User: What is the target, and where does the binder sit?

Model: It is the N-terminal domain of importin subunit beta-1, a nuclear import receptor, from Arabidopsis thaliana. The site is a mostly helical surface, rich in leucines and bordered by charged residues.

User: The binder is an 83-residue minibinder.

Target sequence: AEESLKQFQEQNLAGFLLSLAGELANDEKPVDSRKLAGLVLKNALDAKEQHRKYELVQRWLALDMSTKSQIRAFLLKTLSA

Starting binder sequence: SIFDTLNNALDKLEEKLRETESERGLMMIMILALLIYLIGLIEYRKAEKDKDKKKKRRVIRRSRRVMRRAKRVAPRAQRKLDN

Computed backbone of the complex, before any changes:
């Protein structure tokens, strides 16, 4: 039960981050909307306070490789265009 | 000015790109570069509507430079991520 709950939380984080990265990469969306998605994504991955930063780094390390690769693909598509 | 702020951010971002090897750090750099690009695009679109010809030309030039600088981050970050 605890292991299943952790996997569910990690899947919800993955979906959240993928949704943000997808919006950021979508040039058919308003620029202000894309900017907001990027800011939320940035804050989900890093923080100034060391306690919070450590927690976010651990969350990132726990994401599966497929999710990280998809996020990377969104970012590369947008920057390369 | 906003362009001075964006160029300073790009200077720091380029320094971080040289120093950063972790996947998380490189993806953060790409996100920041994309944010800078979008801010530049917002300024570009605002300037297109401005009737002051001299101000319009200046802002368009500065915003395009910021956008080009931000886009150059992608190939450098991609190379490091693939390794």
């Amino acid at each position: 039960a605890e292991e299943s709950l952790k996997q569910f939380q990690e899947q919800n984080l993955a979906g959240f981050l993928l949704s943000l990265a997808g919006e950021l990469a979508n040039d058919e969306k308003p620029v202000d909307s894309r900017k907001l998605a990027g800011l939320v994504l940035k804050n989900a991955l890093d923080a100034k306070e060391q306690h919070r930063k450590y927690e976010l780094v651990q969350r990132w390390l726990a994401l599966d490789m497929s999710t990280k690769s998809q996020i990377r693909a969104f970012l590369l598509k947008t920057l390369s265009a | 000015s906003i362009f001075d702020t964006l160029n300073n951010a790009l200077d720091k971002l380029e320094e971080k790109l040289r120093e950063t090897e972790s996947e998380r750090g490189l993806m953060m750099i790409m996100i920041l570069a994309l944010l800078i690009y979008l801010i530049g695009l917002i300024e570009y679109r605002k300037a297109e509507k401005d009737k002051d010809k001299k101000k319009k030309r200046r802002v368009i030039r500065r915003s395009r430079r910021v956008m080009r600088r931000a886009k150059r981050v992608a190939p450098r970050a991609q190379r490091k991520l693939d390794n």

How do they meet?

Model: The binder's second helix, including positions 23 to 49, makes most contacts, and its third, including 63 to 81, adds others. All structures and binding outcomes here are computed, and none comes from an assay.

User: Binder Arg24 hydrogen-bonds to the target's Leu45 backbone, pairs with Asp46 and touches Val57 and Trp60; binder Ser63 has no lasting contact. Is R24A/S63A tolerated without loss of affinity?

Model: No, predicted affinity is lost. No reliable pose emerges, and the two substitutions' effects cannot be separated here.

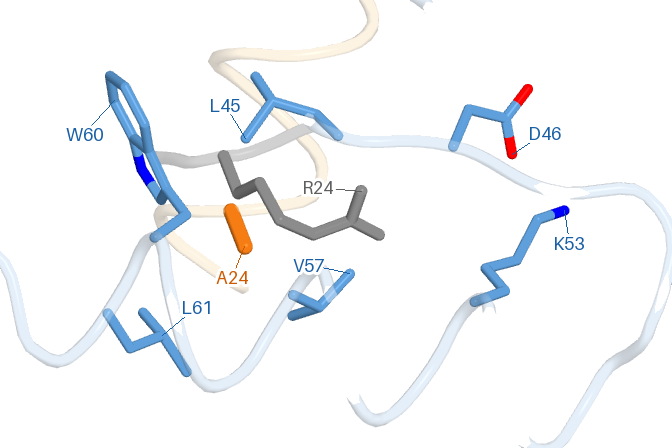
R24A is shown with target Leu45, Asp46, Lys53, Val57, Trp60 and Leu61 (old side chain gray, new orange, target blue). Each close-up shows one of several predicted models, with close polar atoms joined by dashes; some don't hold up in repeat predictions, and the text doesn't count them.

User: Binder Arg45 only grazes target Val31. Does the R45G variant bind more tightly than the running best?

Model: No; predicted binding is weaker, with an uncertain pose. That faint contact explains little, though glycine may destabilize the helix.

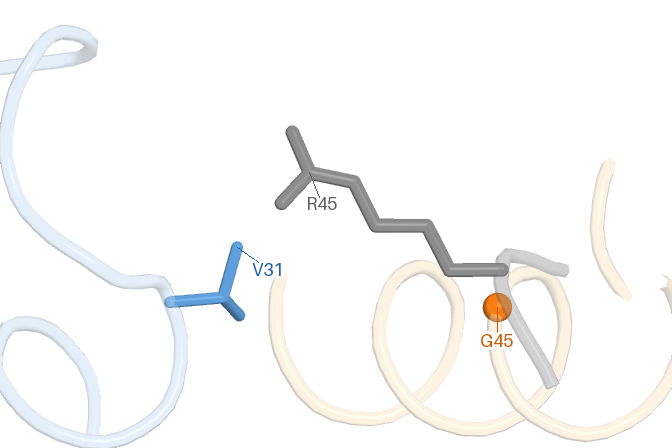
R45G is shown with target Val31.

User: Binder Leu35 touches target Lys35, Gly38 and Leu39, Ile39 grazes target Lys35, and Ile42 meets target Val31 and Lys35. With binder Arg24 also replaced, how would you describe the impact of R24Y/L35F/I39W/I42N?

Model: Negligible, the predictions suggest. Tyr24 keeps the bond to target Leu45, while Phe35, Trp39 and Asn42 touch target Leu39, Lys35 and Val31 respectively. Binder Met27 loses several contacts and Glu23 pairs with target Arg72, so gains and losses may cancel. The start remains the running best.

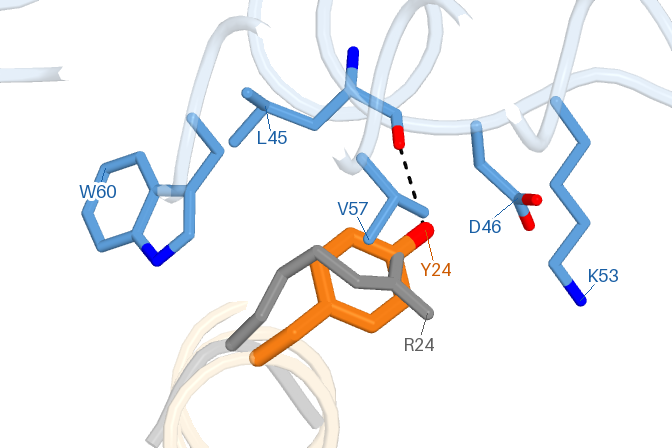
R24Y is shown with target Leu45, Asp46, Val57 and Trp60.

User: Binder Leu34 sits against target Leu24, Leu75, Thr78 and Leu79, while binder Leu38, Ile42 and Arg45 lie around target Val31. Would L34K/L38W/I42Q/R45F strengthen the grip?

Model: No, it greatly weakens the predicted grip, leaving no dependable pose. Burying lysine among leucines is plausibly costly, but that substitution is not isolated.

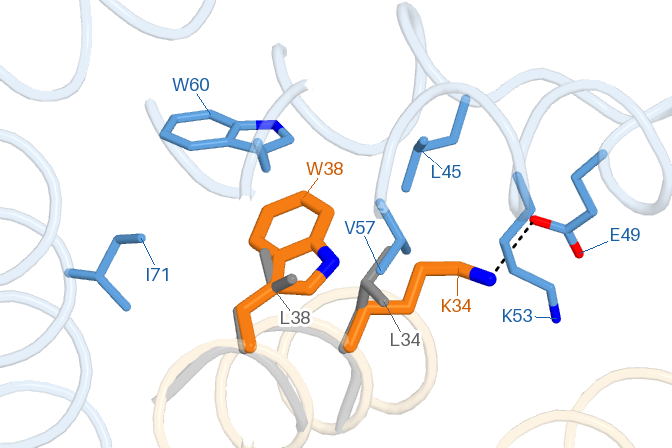
L34K and L38W are overlaid in the variant's pose, with target Leu45, Trp60 and Ile71.

User: Binder Met28 touches target Lys42, Leu45 and Asp46, Leu35 covers target Gly38, Lys71 hydrogen-bonds to the target's Ala81 backbone, and Gln78 touches target Leu76. Could M28I/L35I/K71A/Q78N cost some grip?

Model: Yes, the modelled grip loosens sharply. The placement is unreliable, and no single substitution can be blamed.

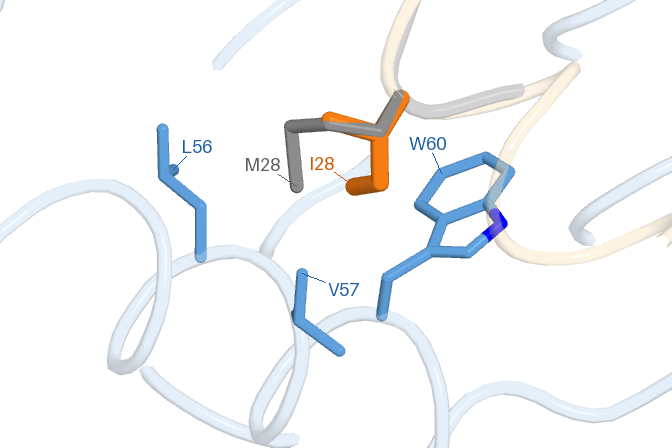
M28I is overlaid in the variant's pose, with target Leu56, Val57 and Trp60.

User: Binder Ile31 nestles against target Leu41, Lys42 and Leu75. Is I31E tolerated?

Model: No, predicted affinity falls steeply and the pose becomes uncertain. A carboxylate probably pays heavily for shedding water between leucines, even with a lysine nearby.

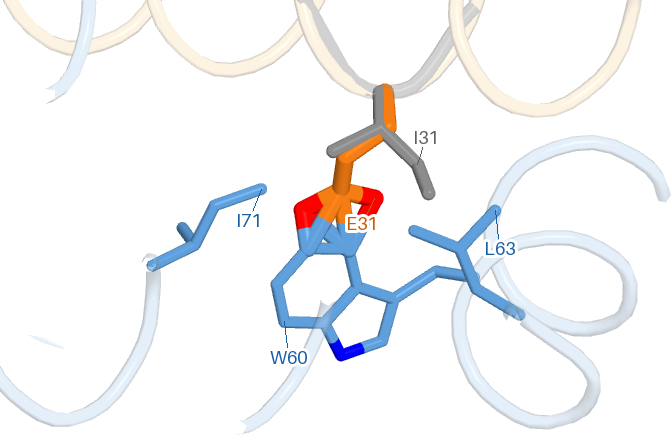
I31E is overlaid in the variant's pose, with target Trp60, Leu63 and Ile71.

User: K71L removes the hydrogen bond to target Ala81. Does this variant bind more tightly?

Model: Yes, slightly, in the prediction, and it becomes the running best. Leu71 rests on target Leu79, a nonpolar contact that may outweigh the lost bond.

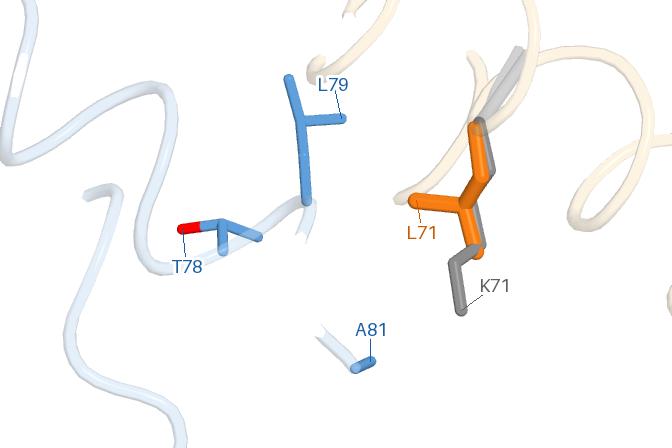
K71L is shown with target Thr78, Leu79 and Ala81.

User: Binder Arg24 still engages target Leu45, Asp46, Val57 and Trp60. What is the impact of R24A alone?

Model: Strongly negative, by prediction, with no trustworthy pose. In this particular sequence, the binder seems to depend on contacts that alanine is too short to make.

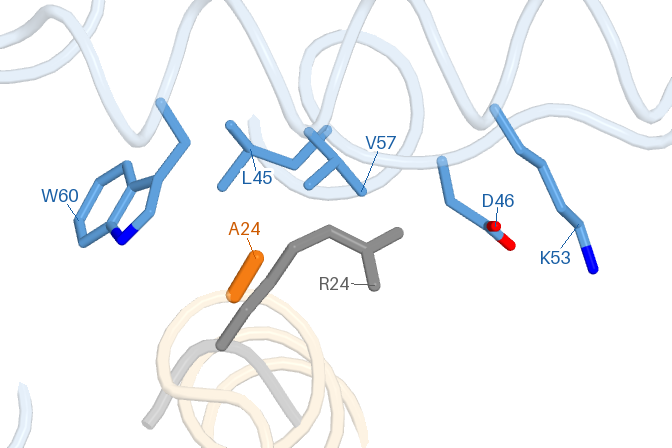
R24A is shown with target Leu45, Asp46, Val57 and Trp60.

User: R24L/L32E replaces that same arginine and binder Leu32, which touches target Lys42. Would it strengthen the grip?

Model: No, predicted binding stays roughly level, so the running best stands. Binder Leu24 touches target Leu45, Leu56, Val57 and Trp60, and Glu32 still meets target Lys42. Nonpolar packing may stand in for arginine's polar bonds.

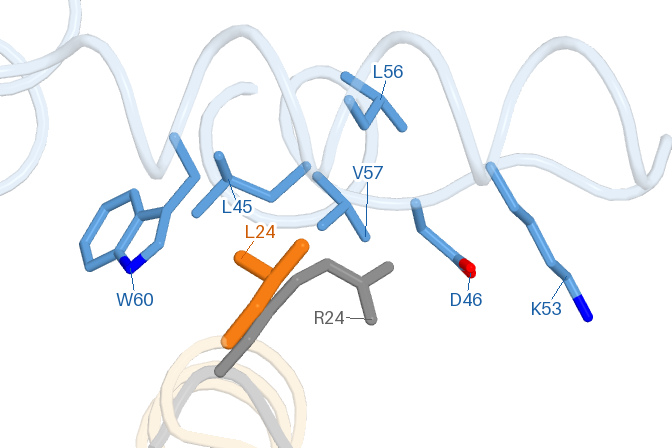
R24L is shown with target Leu45, Leu56, Val57 and Trp60.

User: Binder Met30 touches target Leu75 and Leu76, and Leu34 touches target Leu24, Leu75, Thr78 and Leu79. Could M30F/L34V cost some grip?

Model: No, the predicted grip tightens greatly, giving a new running best. Phe30 also reaches target Arg72, Val34 gives up target Leu24, and binder Tyr37 now hydrogen-bonds to the target's Leu79 backbone. The smaller valine may let the helix settle differently, but neither substitution is isolated.

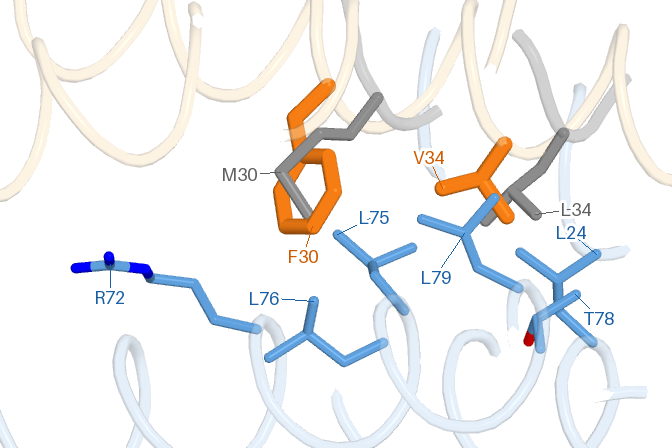
M30F and L34V are shown with target Leu24, Arg72, Leu75, Leu76 and Leu79.

User: Binder Glu23 hydrogen-bonds to target Trp60 and pairs with target Lys68; Arg24 contacts target Leu45 and Trp60. Is E23L/R24Y tolerated?

Model: No, much of the predicted affinity is lost, along with any clear pose. Tyr24 is tolerated in an earlier combination, so suspicion falls on losing the glutamate's polar bonds.

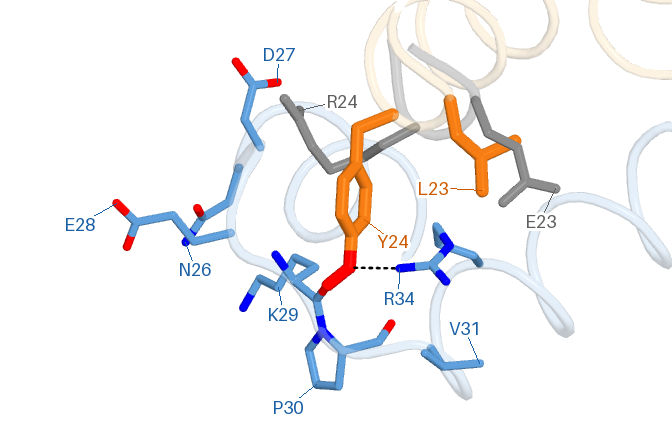
E23L and R24Y are overlaid in the variant's pose, with target Asp27, Val31 and Arg34.

User: Binder Met28 touches target Leu45 and Asp46, Phe30 and Leu71 cover target leucines, and Gln78 now hydrogen-bonds to target Arg72. Does M28I/F30M/L71K/Q78D bind more tightly?

Model: No; computed binding is far weaker. Without a credible pose, the contacts cannot say why.

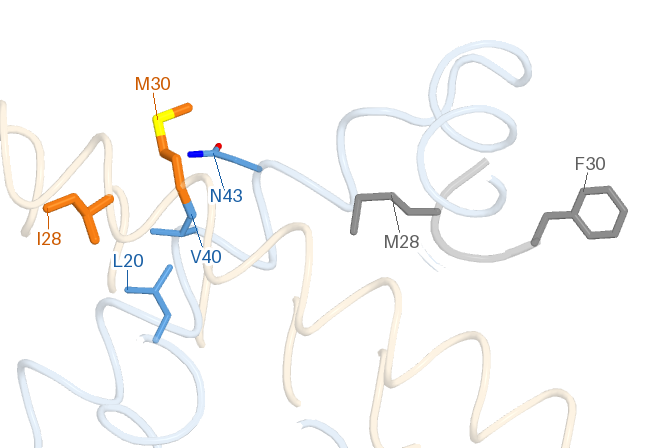
M28I and F30M are overlaid in the variant's pose, with target Leu20, Val40 and Asn43.

User: Binder Phe30 touches target Arg72, Leu75 and Leu76, and Leu35 touches target Lys35 and Gly38. How would you describe the impact of F30M/L35I?

Model: Very negative, the predictions suggest. Met30 misses target Arg72, Ile35 shifts toward target Leu39 and Lys42, and binder Tyr37 lets go of target Leu79. Isoleucine branches near the backbone and may fit poorly over target Gly38, though either substitution could contribute.

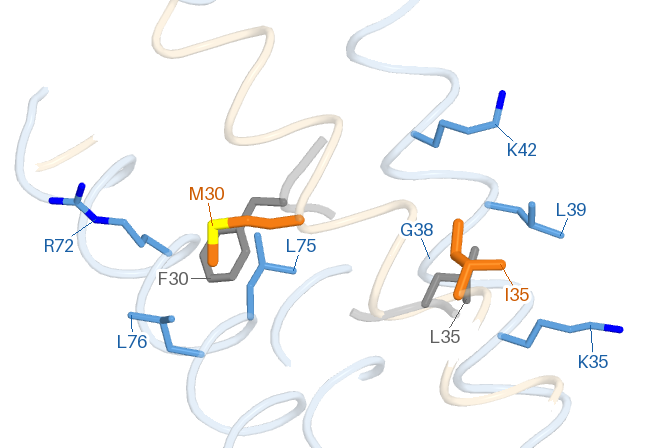
F30M and L35I are shown with target Gly38, Leu39, Lys42, Arg72 and Leu75.

User: Binder Glu23 holds target Trp60 and Lys68, and binder Leu41 touches target Ala81. Would E23W/L41Y strengthen the grip?

Model: No, it severely weakens the modelled grip, and the pose is unresolved. Losing the glutamate is again a possible cause, as is the added bulk.

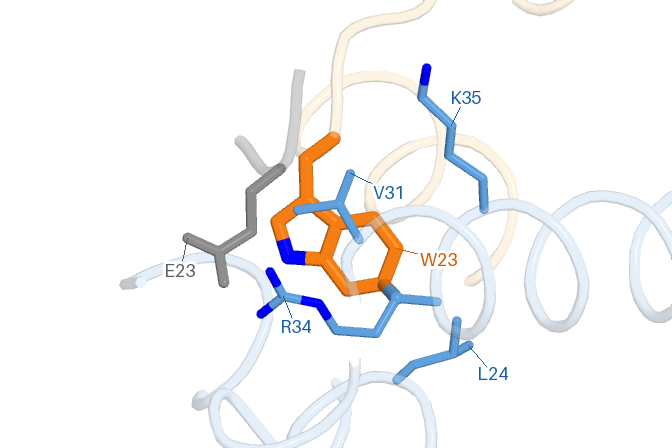
E23W is overlaid in the variant's pose, with target Leu24, Val31, Arg34 and Lys35.

User: Binder Met28 meets target Leu45 and Asp46, Phe30 and Gln78 both contact target Arg72, and binder Pro75 has no lasting contact. Could M28I/F30M/P75K/Q78D cost some grip?

Model: No, the predicted grip tightens, and this becomes the running best. Asp78 forms a salt bridge and a backbone hydrogen bond with target Arg72, Ile28 adds target Lys42, and Met30 keeps target Leu75 and Leu76. Binder Lys75 makes no stable contact, but removing proline may steady the third helix. The much weaker M28I/F30M/L71K/Q78D differs only at positions 71 and 75, so context evidently matters.

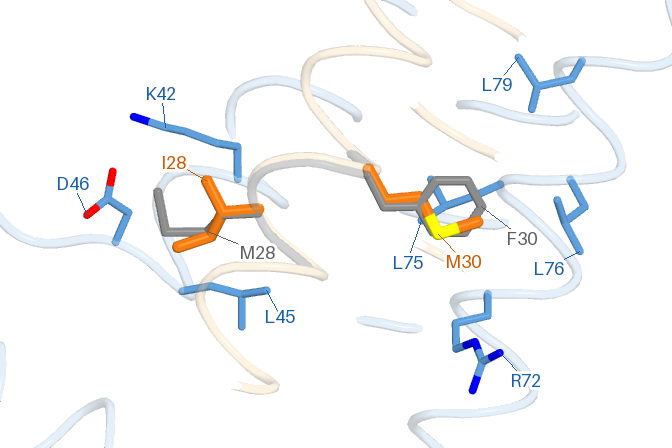
M28I and F30M are shown with target Lys42, Leu45, Asp46, Leu75 and Leu76.

User: Binder Glu23 still holds target Trp60 and Lys68, and Ile31 meets target Leu41, Lys42 and Leu75. Is E23V/I31Q tolerated?

Model: No, predicted affinity drops sharply, with no settled pose. Removing a charge pair and putting a polar group among leucines could both hurt.

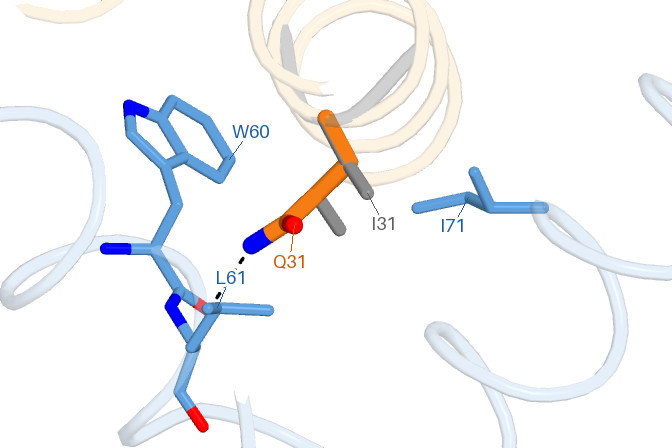
I31Q is overlaid in the variant's pose, with target Trp60, Leu61 and Ile71.

User: Binder Asp78 and Leu81 both contact target Arg72, while binder Phe3, in the first helix, and Lys49 lack lasting contacts. Does F3I/K49D/D78L/L81S bind more tightly?

Model: No; predicted binding is far weaker and the placement doubtful. Losing the hold on target Arg72 may be responsible, though the binder's fold could also suffer.

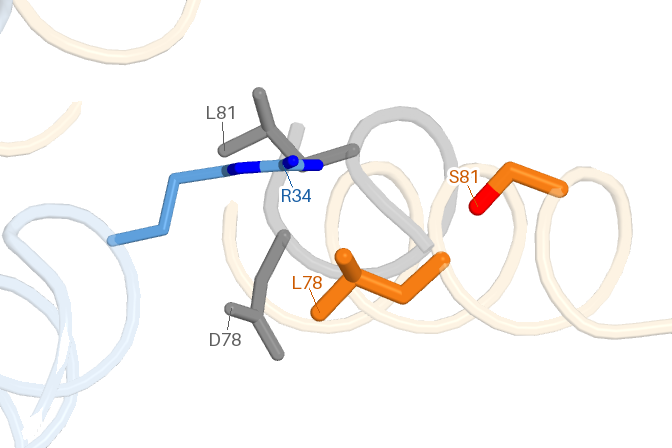
D78L and L81S are overlaid in the variant's pose, with target Arg34.

User: Binder Asp78 pairs with target Arg72 and touches target Leu76. What is the impact of D78Y?

Model: Negative, by prediction. Tyr78 touches both residues but makes neither the salt bridge nor the hydrogen bond, suggesting that these matter more than bulk here.

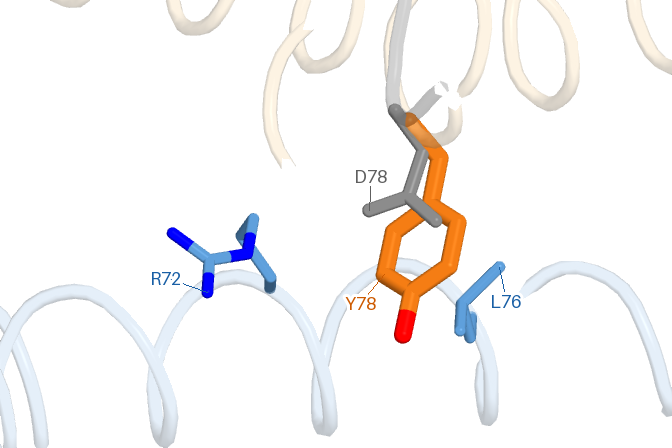
D78Y is shown with target Arg72 and Leu76.

User: Binder Arg24 bonds to the target's Leu45 backbone and touches Val57 and Trp60; binder Leu71 rests on target Leu79. Would R24A/L71K strengthen the grip?

Model: Yes, it strengthens predicted binding and becomes the running best. Ala24 touches target Val57, Lys71 keeps target Leu79, and binder Glu23 adds target Leu61. Both substitutions appear in weaker variants above, and the contacts do not explain the reversal. Arginine may matter less here, since its salt bridge to target Asp46 is already absent.

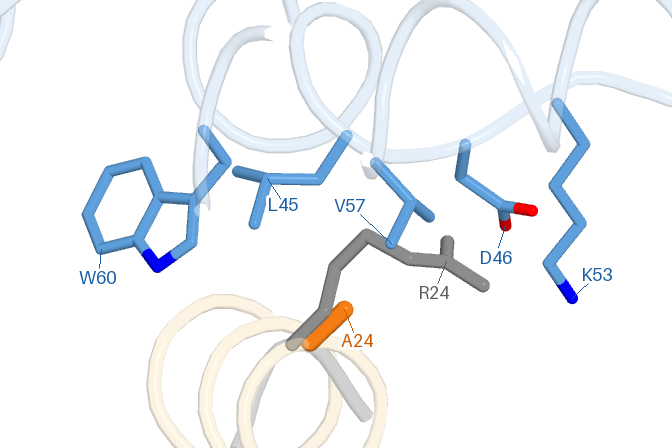
R24A is shown with target Leu45, Asp46, Val57 and Trp60.

User: Which design is best overall?

Model: The one carrying R24A/M28I/L34V/P75K/Q78D relative to the start. It is predicted to bind far better, with a confidently modelled interface.

Its sequence: SIFDTLNNALDKLEEKLRETESEAGLMIIMILAVLIYLIGLIEYRKAEKDKDKKKKRRVIRRSRRVMRRAKRVAKRADRKLDN

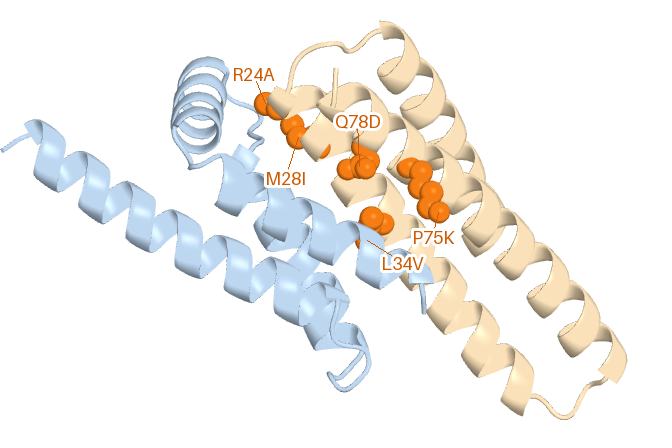
The whole complex is shown with the target pale blue, the binder pale orange and side chains differing from the start as orange spheres.

User: What does this target want from a binder?

Model: The predictions favor a nonpolar face on the binder's second helix: Met27 and Ile28 around target Leu45, Ile31 between target Leu41 and Leu75, methionine or phenylalanine at 30 and a compact Val34 against the target's leucines, and Leu35 over target Gly38.

Around that face, they favor acidic side chains, with Glu23 meeting target Trp60 and Lys68, and Asp78 meeting target Arg72. Binder Tyr37 and either leucine or lysine at 71 cover target Leu79.

They disfavor charged or polar residues at binder position 31, glycine at 45 and tyrosine at 78. Less certainly, because the substitutions come in groups, they disfavor replacing Glu23 and having Lys34, Ile35 or Pro75 in the binder. Alanine at 24 is costly in one background and part of the best design in another, so it needs judging within the whole sequence.